Side-chain swaps in a nanobody against a Listeria grayi ABM domain

The starting design is a 122-residue nanobody set against helices and strands of an ABM domain-containing protein from Listeria grayi. All structures and binding effects here are computed, not measured, and may be mistaken.

Target: MDAVFGLLTNFHTKPEDQEKLAEILLRAAEALEDYQTCLQYQVILNANDREVVSVLEVWTDKGHHEASLENPATVEAINEARSLILSVERQKEFDFIGGKGI

Starting nanobody: QVQLVESGGGLVQAGASLRLSCAASGSLSTIRILVIGWYRQAPGKQRELVAAIVPGLDELNYADSVKGRFTISRDRAKNMVYLQMNSLKPEDTAVYYCNFFYARGSLYSMSWGQGTQVTVSS

Predicted complex (target, then binder):
């Protein structure tokens, strides 16, 4: 059984910037559409917390995610988002071992 | 962890120049720097971006208010980041902060320095 790499990132922002940050991250997700090694890139809002935008990523392996950080589209999304992100907290890595949708 | 220490602030007259320095230390060999920035915060105002280096795009970005007067630069061998500030104006008065946005493996982090005060008198 070959596990795949998962990553959950919580980006903290000001409440008024939550939607702007989410839009930037959704464009980053679109740029990954042709990446066969990126299995999921999901932008998540918590209805009860206007100070967080979360991203769940699933990759065929951790090395491909690390390599994607050199991708100009990813770097440009980070550059665009940098002034909206106050901190990165409770980031977690996962092994996905099966289930529906992956 | 990446630790950042700013220096070079002070009190100067309008029209003068200052160079701010940011010394980076810690486990630097295991990170990928995504964005290096200088920010500033004046009393009663929100922190604002002044200048940035984006290594992955080979780009420099500047706030409109400082274009042509300020230059961000980096010495990778010394792990130093600089902000050259020329033709200083009273409105440049602020605490200046250095920031690294980086990845260690797959994990993102941000590090801020404690800041250095720049005061420009008329």
């Amino acid at each position: 059984m070959d596990a795949v790499f998962g990553l959950l990132t919580n980006f903290h922002t000001k409440p008024e910037d939550q939607e702007k940050l989410a839009e930037i991250l959704l464009r980053a997700a679109e740029a990954l559409e042709d990446y066969q090694t990126c299995l999921q890139y999901q932008v998540i809002l918590n209805a009860n917390d206007r100070e967080v935008v979360s991203v769940l990523e699933v990759w065929t392996d951790k090395g491909h995610h690390e390599a994607s950080l050199e991708n100009p589209a990813t770097v440009e999304a980070i550059n665009e988002a940098r002034s909206l992100i106050l901190s990165v907290e409770r980031q977690k890595e996962f092994d996905f071992i099966g289930g529906k949708g992956i | 962890q990446v630790q950042l220490v700013e220096s070079g602030g002070g009190l100067v007259q309008a029209g003068a120049s200052l160079r701010l320095s940011c010394a980076a230390s810690g486990s630097l060999s295991t990170i990928r720097i995504l964005v290096i920035g200088w920010y500033r915060q004046a009393p009663g105002k929100q922190r604002e971006l002044v200048a940035a280096i984006v290594p992955g795009l080979d780009e420099l970005n500047y706030a409109d208010s400082v274009k042509g007067r300020f230059t961000i630069s980096r010495d990778r061998a010394k792990n130093m980041v600089y902000l050259q500030m020329n033709s200083l104006k009273p409105e440049d008065t602020a605490v200046y902060y250095c920031n690294f946005f980086y990845a260690r493996g797959s994990l993102y982090s941000m590090s801020w320095g404690q800041g250095t005060q720049v005061t420009v008198s008329s």

Numbering runs sequentially along each chain, not by an antibody scheme. The nanobody's CDR1 and CDR2 loops lie mainly along the target's helical stretch from Leu69 to Arg82, with the binder's Arg32 forming a salt bridge to the target's Glu70. CDR3 reaches the target's His65, Ile78 and Ile85 and strand residues such as Phe5 and Val88. Each mutant is made from, and compared with, the best design so far, called the current lead.

Mutant 1. Problem: Is Asn61→Arg, in CDR2, a gain or a loss for binding? Solution: Seemingly neither; the prediction is a wash. Asparagine hydrogen-bonds to the target's Asn79, whereas the longer arginine forms a salt bridge with its Glu76. One polar link probably just replaces another, and the lead stands.

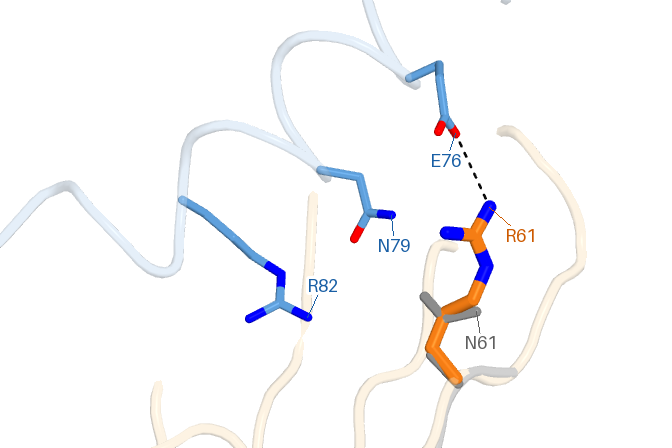
Asn61→Arg with the target's Glu76, Asn79 and Arg82; in close-ups the old side chain is gray, the new one orange and target residues blue. Only one of the repeated predictions is pictured each time, with dashes for its possible hydrogen bonds; the description keeps to bonds found in a majority of the models.

Mutant 2. Problem: Would Asn61→Leu disrupt binding? Solution: Yes, severely, by prediction, and the swap is dropped. Leucine cannot make the hydrogen bond to the target's Asn79, and the complex cannot be modelled reliably. Arginine also forgoes that bond, so the likelier trouble is a greasy side chain in polar surroundings.

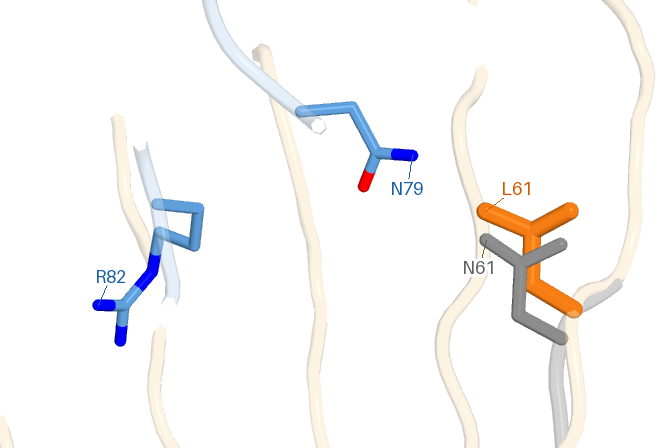
Asn61→Leu with the target's Asn79 and Arg82.

Mutant 3. Problem: What is Ser106→Glu, in CDR3, likely to do to binding? Solution: It is expected to diminish it greatly, so serine stays. Serine rests against the target's Phe5 and hydrogen-bonds to its His65; with glutamate, no trustworthy arrangement emerges. A longer, negative side chain may fit badly near the target's acidic Glu66 and Glu93.

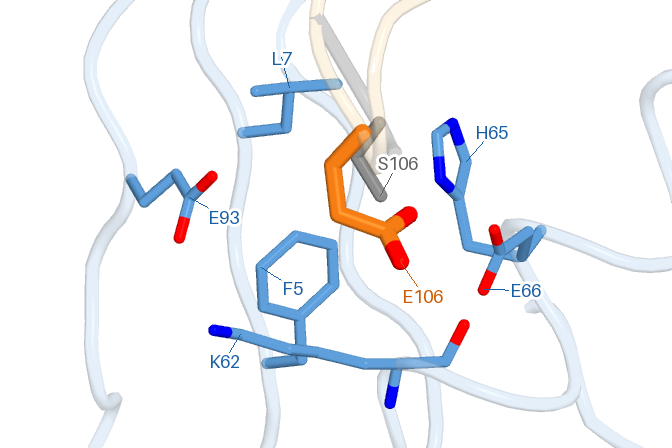
Ser106→Glu with the target's Phe5, His65, Glu66 and Glu93.

Mutant 4. Problem: Is complex formation favored or disfavored by Asn61→Thr? Solution: Neither, as modelled, and the lead is unchanged. Threonine only grazes the target's Asn79 and Arg82, while the binder's Trp112 gains a hydrogen bond to the target's Leu86 backbone. Position 61 appears to need polarity more than any particular bond.

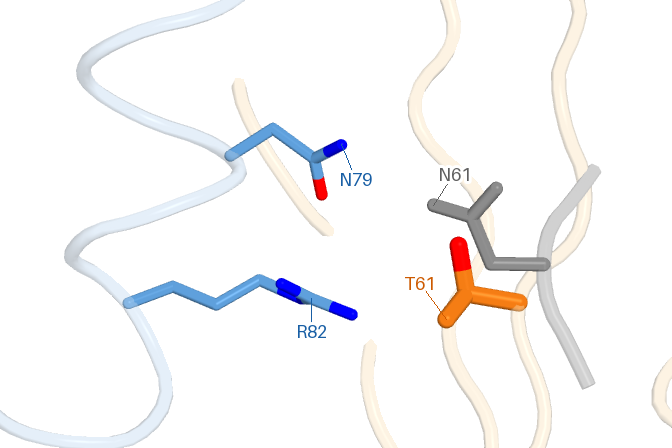
Asn61→Thr with the target's Asn79 and Arg82.

Mutant 5. Problem: Does Tyr108→Asp, in CDR3, reduce binding? Solution: Yes, a large reduction is predicted, and tyrosine is kept. It lies against the target's Leu69, Val88 and Gln91, with a backbone hydrogen bond to Gln91. The aspartate mutant finds no dependable placement, plausibly because burying a charge in this largely nonpolar patch is costly.

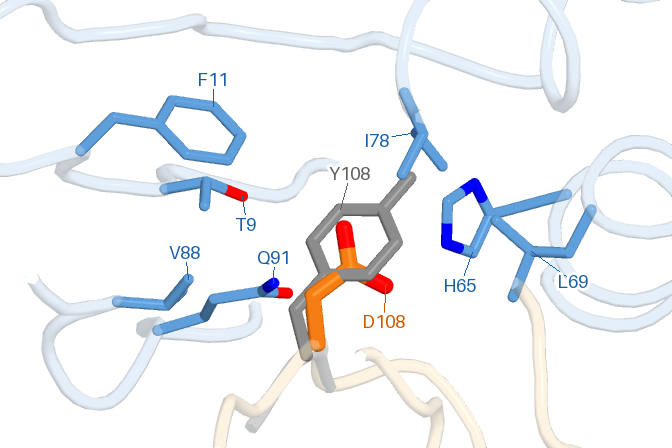
Tyr108→Asp with the target's Leu69, Val88 and Gln91.

Mutant 6. Problem: Is Phe101→Val, in CDR3, deleterious to binding? Solution: Yes, highly so in the prediction, and it is discarded. The phenyl ring nestles against the target's Ile78 and Ile85, while valine leaves the docking uncertain. Valine is hydrophobic too, so size and reach are probably what is missing.

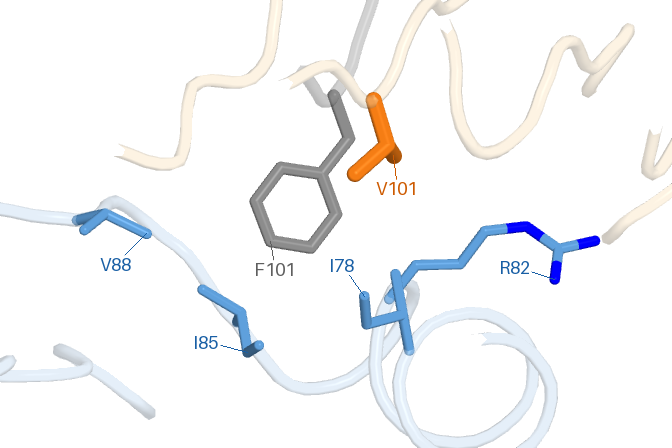
Phe101→Val with the target's Ile78 and Ile85.

Mutant 7. Problem: Would you call Val35→Ser, in CDR1, a gain or a loss for binding? Solution: A predicted gain, and this mutant becomes the current lead. Valine merely leans on the target's Arg82, but serine hydrogen-bonds to it. A small hydroxyl side chain likely suits arginine's charged tip better than methyl groups do. Nearby, the binder's Leu57 trades the target's Pro72 for its Asn79.

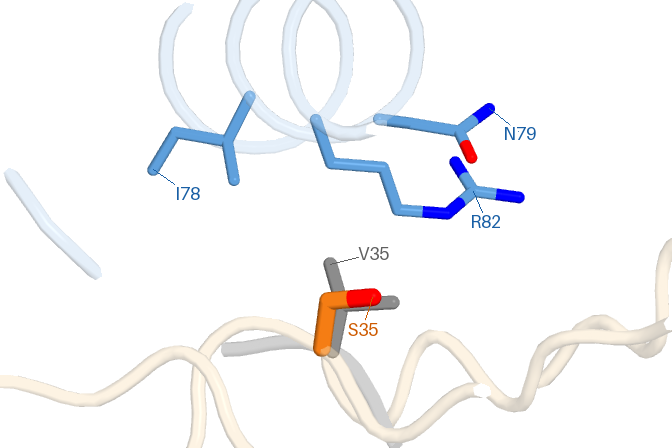
Val35→Ser with the target's Ile78, Asn79 and Arg82.

Mutant 8. Problem: With Ser35 in place, would Phe101→Val disrupt binding? Solution: Yes, computed binding again suffers badly, and the lead stands. The ring's contacts with the target's Ile78 and Ile85 give way to an unreliable model. The serine's hydrogen bond apparently cannot compensate.

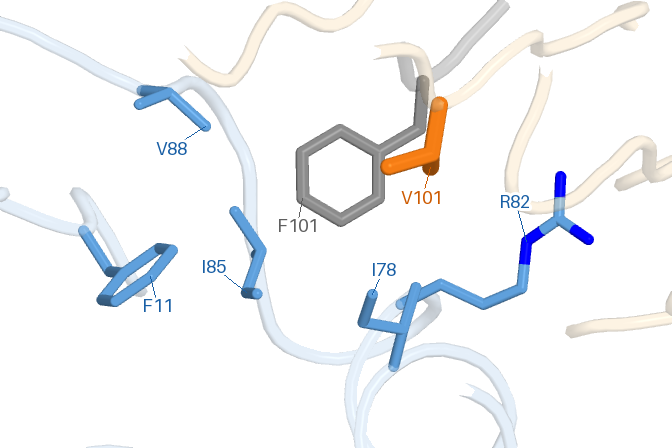
Phe101→Val with the target's Phe11, Ile78, Ile85 and Val88.

Mutant 9. Problem: What is Phe101→Thr likely to do to binding? Solution: A steep fall is predicted, so phenylalanine stays. Threonine hydrogen-bonds to the target's Arg82 but abandons its Ile78 and Ile85, and the binder's Leu34 also slips off Ile78. As with valine, lost hydrophobic bulk seems responsible, and a new hydrogen bond does not repay it.

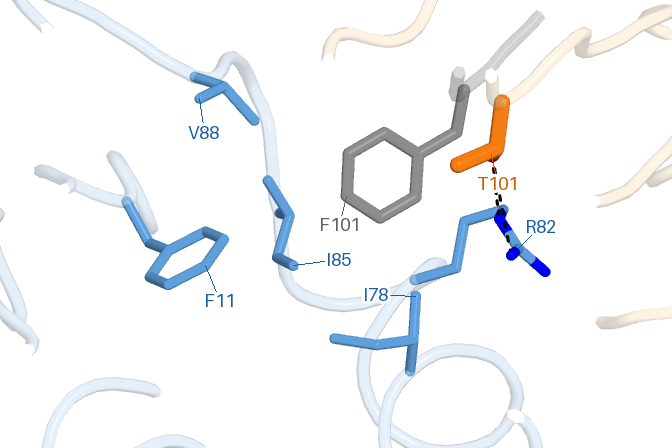
Phe101→Thr with the target's Ile78, Arg82 and Ile85.

Mutant 10. Problem: Does Ser106→Pro favor or disfavor complex formation? Solution: Neither, by prediction, and it is not adopted. Proline keeps contact with the target's Phe5 and meets its Glu93, giving up its Lys62 and the hydrogen bond to its His65. That bond looks dispensable when the replacement is compact and uncharged.

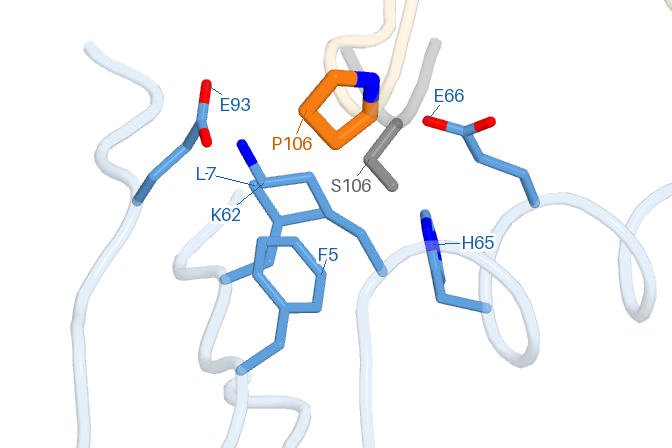
Ser106→Pro with the target's Phe5, Lys62, His65 and Glu93.

Mutant 11. Problem: Does Val54→Thr, in CDR2, reduce binding? Solution: No, predicted binding increases, and the swap joins Ser35 in the current lead. Threonine keeps valine's contact with the target's Asn79 and adds hydrogen bonds to both Asn79 and Arg82. The binder's Asn61 switches its own bond from Asn79 to Arg82. The gain probably comes from supplying a hydroxyl with little change in shape.

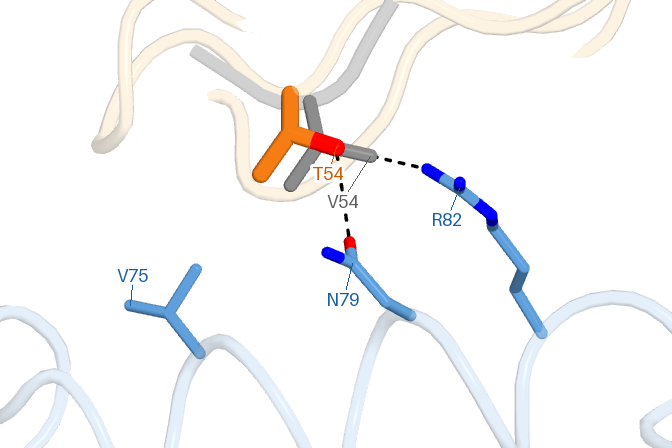
Val54→Thr with the target's Val75, Asn79 and Arg82.

Mutant 12. Problem: Is Ala52→Gly, in CDR2, deleterious to binding? Solution: No, it is modelled as neutral, and alanine remains. Both residues only brush the target's Arg82. The binder's Ile36 gains a backbone hydrogen bond to that arginine, and its Phe101 shifts from the target's Ile85 to Val88, with no apparent net benefit.

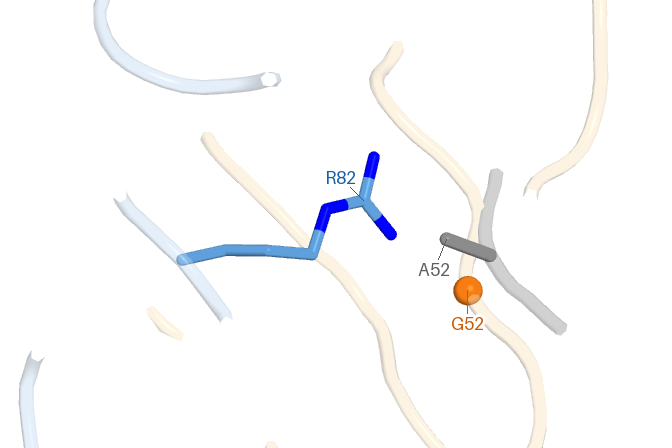
Ala52→Gly with the target's Arg82.

Mutant 13. Problem: Is Gly105→Arg, in CDR3, a gain or a loss for binding? Solution: The computed result is a draw, leaving the lead as it is. Glycine hardly meets the target's Glu66 and Leu69. Arginine forms a salt bridge with Glu66 but also lies against the target's positive Lys62, so attraction and repulsion may cancel.

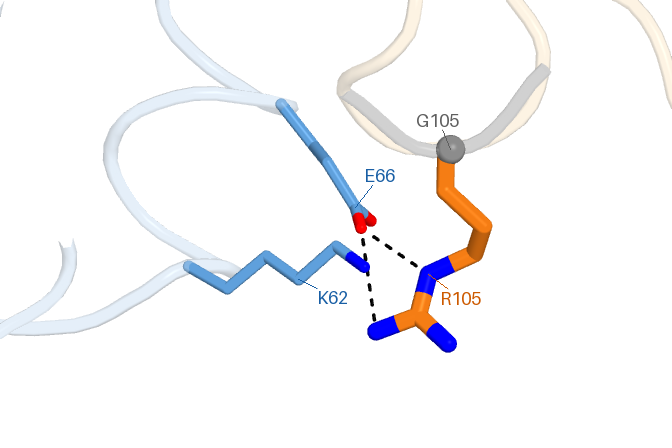
Gly105→Arg with the target's Lys62 and Glu66.

Mutant 14. Problem: Would Ser35→His disrupt binding? Solution: Yes, it is predicted to weaken it, and serine is retained. Histidine touches the target's Arg82 without serine's hydrogen bond. The binder's Thr54 and Tyr39 also lose their bonds to that residue, although its Asn99 gains one. The bulkier ring may disturb the polar network around the arginine.

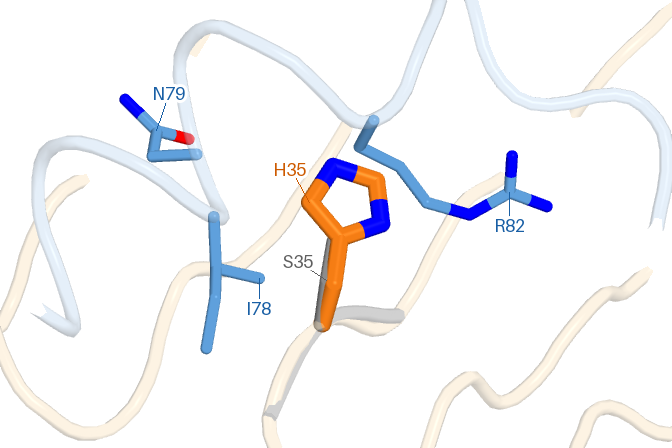
Ser35→His with the target's Ile78, Asn79 and Arg82.

Mutant 15. Problem: What is Tyr108→Leu likely to do to binding? Solution: It is expected to enhance it, and the swap enters the current lead. Leucine gives up tyrosine's contacts with the target's Thr9, His65 and Leu69, but keeps Val88 and the backbone bond to Gln91, and gains Phe11. The binder's Arg32 adds a hydrogen bond to the target's Glu66 backbone. Taken with the aspartate result, this suggests that nonpolar fit matters more here than an aromatic ring.

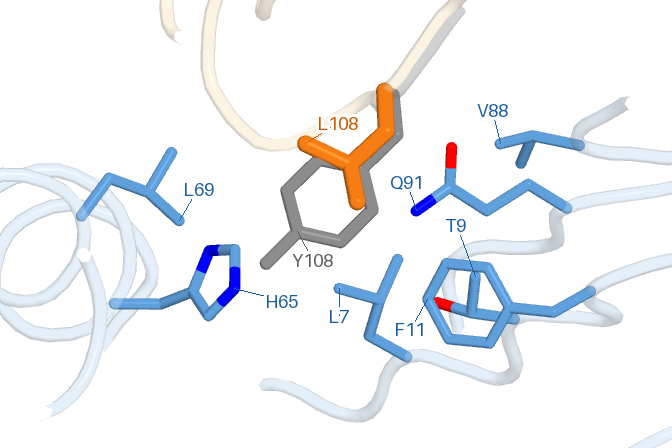
Tyr108→Leu with the target's Phe11, His65, Leu69, Val88 and Gln91.

Mutant 16. Problem: Is complex formation favored or disfavored by Ala52→Thr? Solution: Disfavored, as computed, so alanine stays. Threonine skims the target's Asn79 instead of its Arg82. The binder's Asn61 loses its hydrogen bond to Arg82, and its Trp112 the bond to the target's Leu86 backbone. Since glycine is tolerated, a branched side chain may crowd its neighbors.

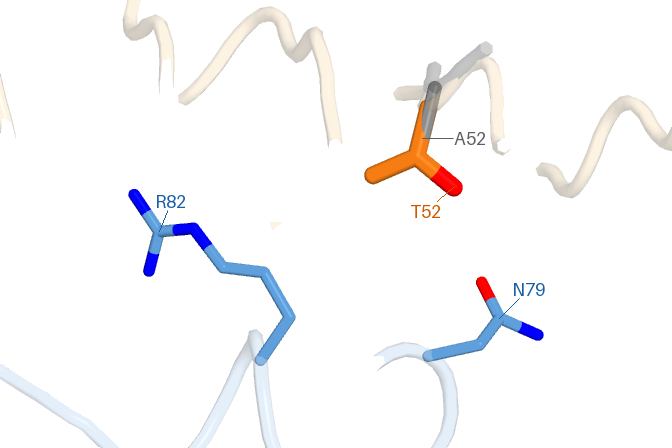
Ala52→Thr with the target's Asn79 and Arg82.

Mutant 17. Problem: Does Gly56→His, in CDR2, reduce binding? Solution: No, predicted binding holds, and the lead is unchanged. Glycine scarcely reaches the target's Val75, while histidine lies against its Val75 and Glu70 and hydrogen-bonds to the Glu70 backbone. These added contacts do not explain the lack of a gain.

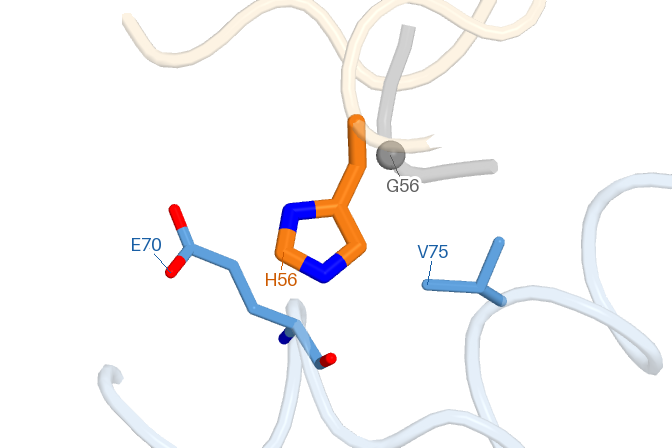
Gly56→His with the target's Glu70 and Val75.

The best design is mutant 15, carrying Val35→Ser + Val54→Thr + Tyr108→Leu. It is predicted to bind far better than the start, and its interface is modelled with confidence.

Final nanobody: QVQLVESGGGLVQAGASLRLSCAASGSLSTIRILSIGWYRQAPGKQRELVAAITPGLDELNYADSVKGRFTISRDRAKNMVYLQMNSLKPEDTAVYYCNFFYARGSLLSMSWGQGTQVTVSS

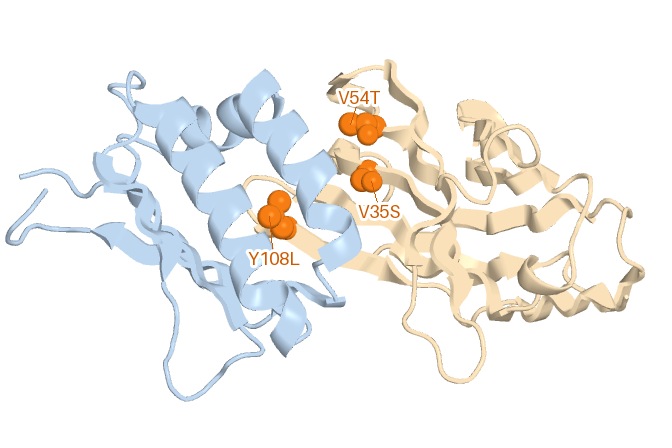
The whole final complex, with the target pale blue, the binder pale orange and side chains that differ from the start as orange spheres.

The predictions favor a binder that serves two kinds of surface on this target. Its polar Asn79 and Arg82 prefer small hydroxyl side chains, Ser35 and Thr54, supported by a polar residue at binder position 61 and a tiny one at 52. Its hydrophobic patches prefer the binder's large Phe101 against Ile78 and Ile85, and Leu108 against Phe11 and Val88. Binder position 106, beside the target's Phe5, does best compact and uncharged. The binder's Arg32 keeps its salt bridge to the target's Glu70, though that position is never varied.

The predictions disfavor shrinking Phe101, placing acids at binder positions 106 or 108, putting leucine at 61, and adding bulk at 35 or 52. New salt bridges or hydrogen bonds from positions 56, 61 and 105 bring no clear computed gain, so an extra contact is not by itself an improvement.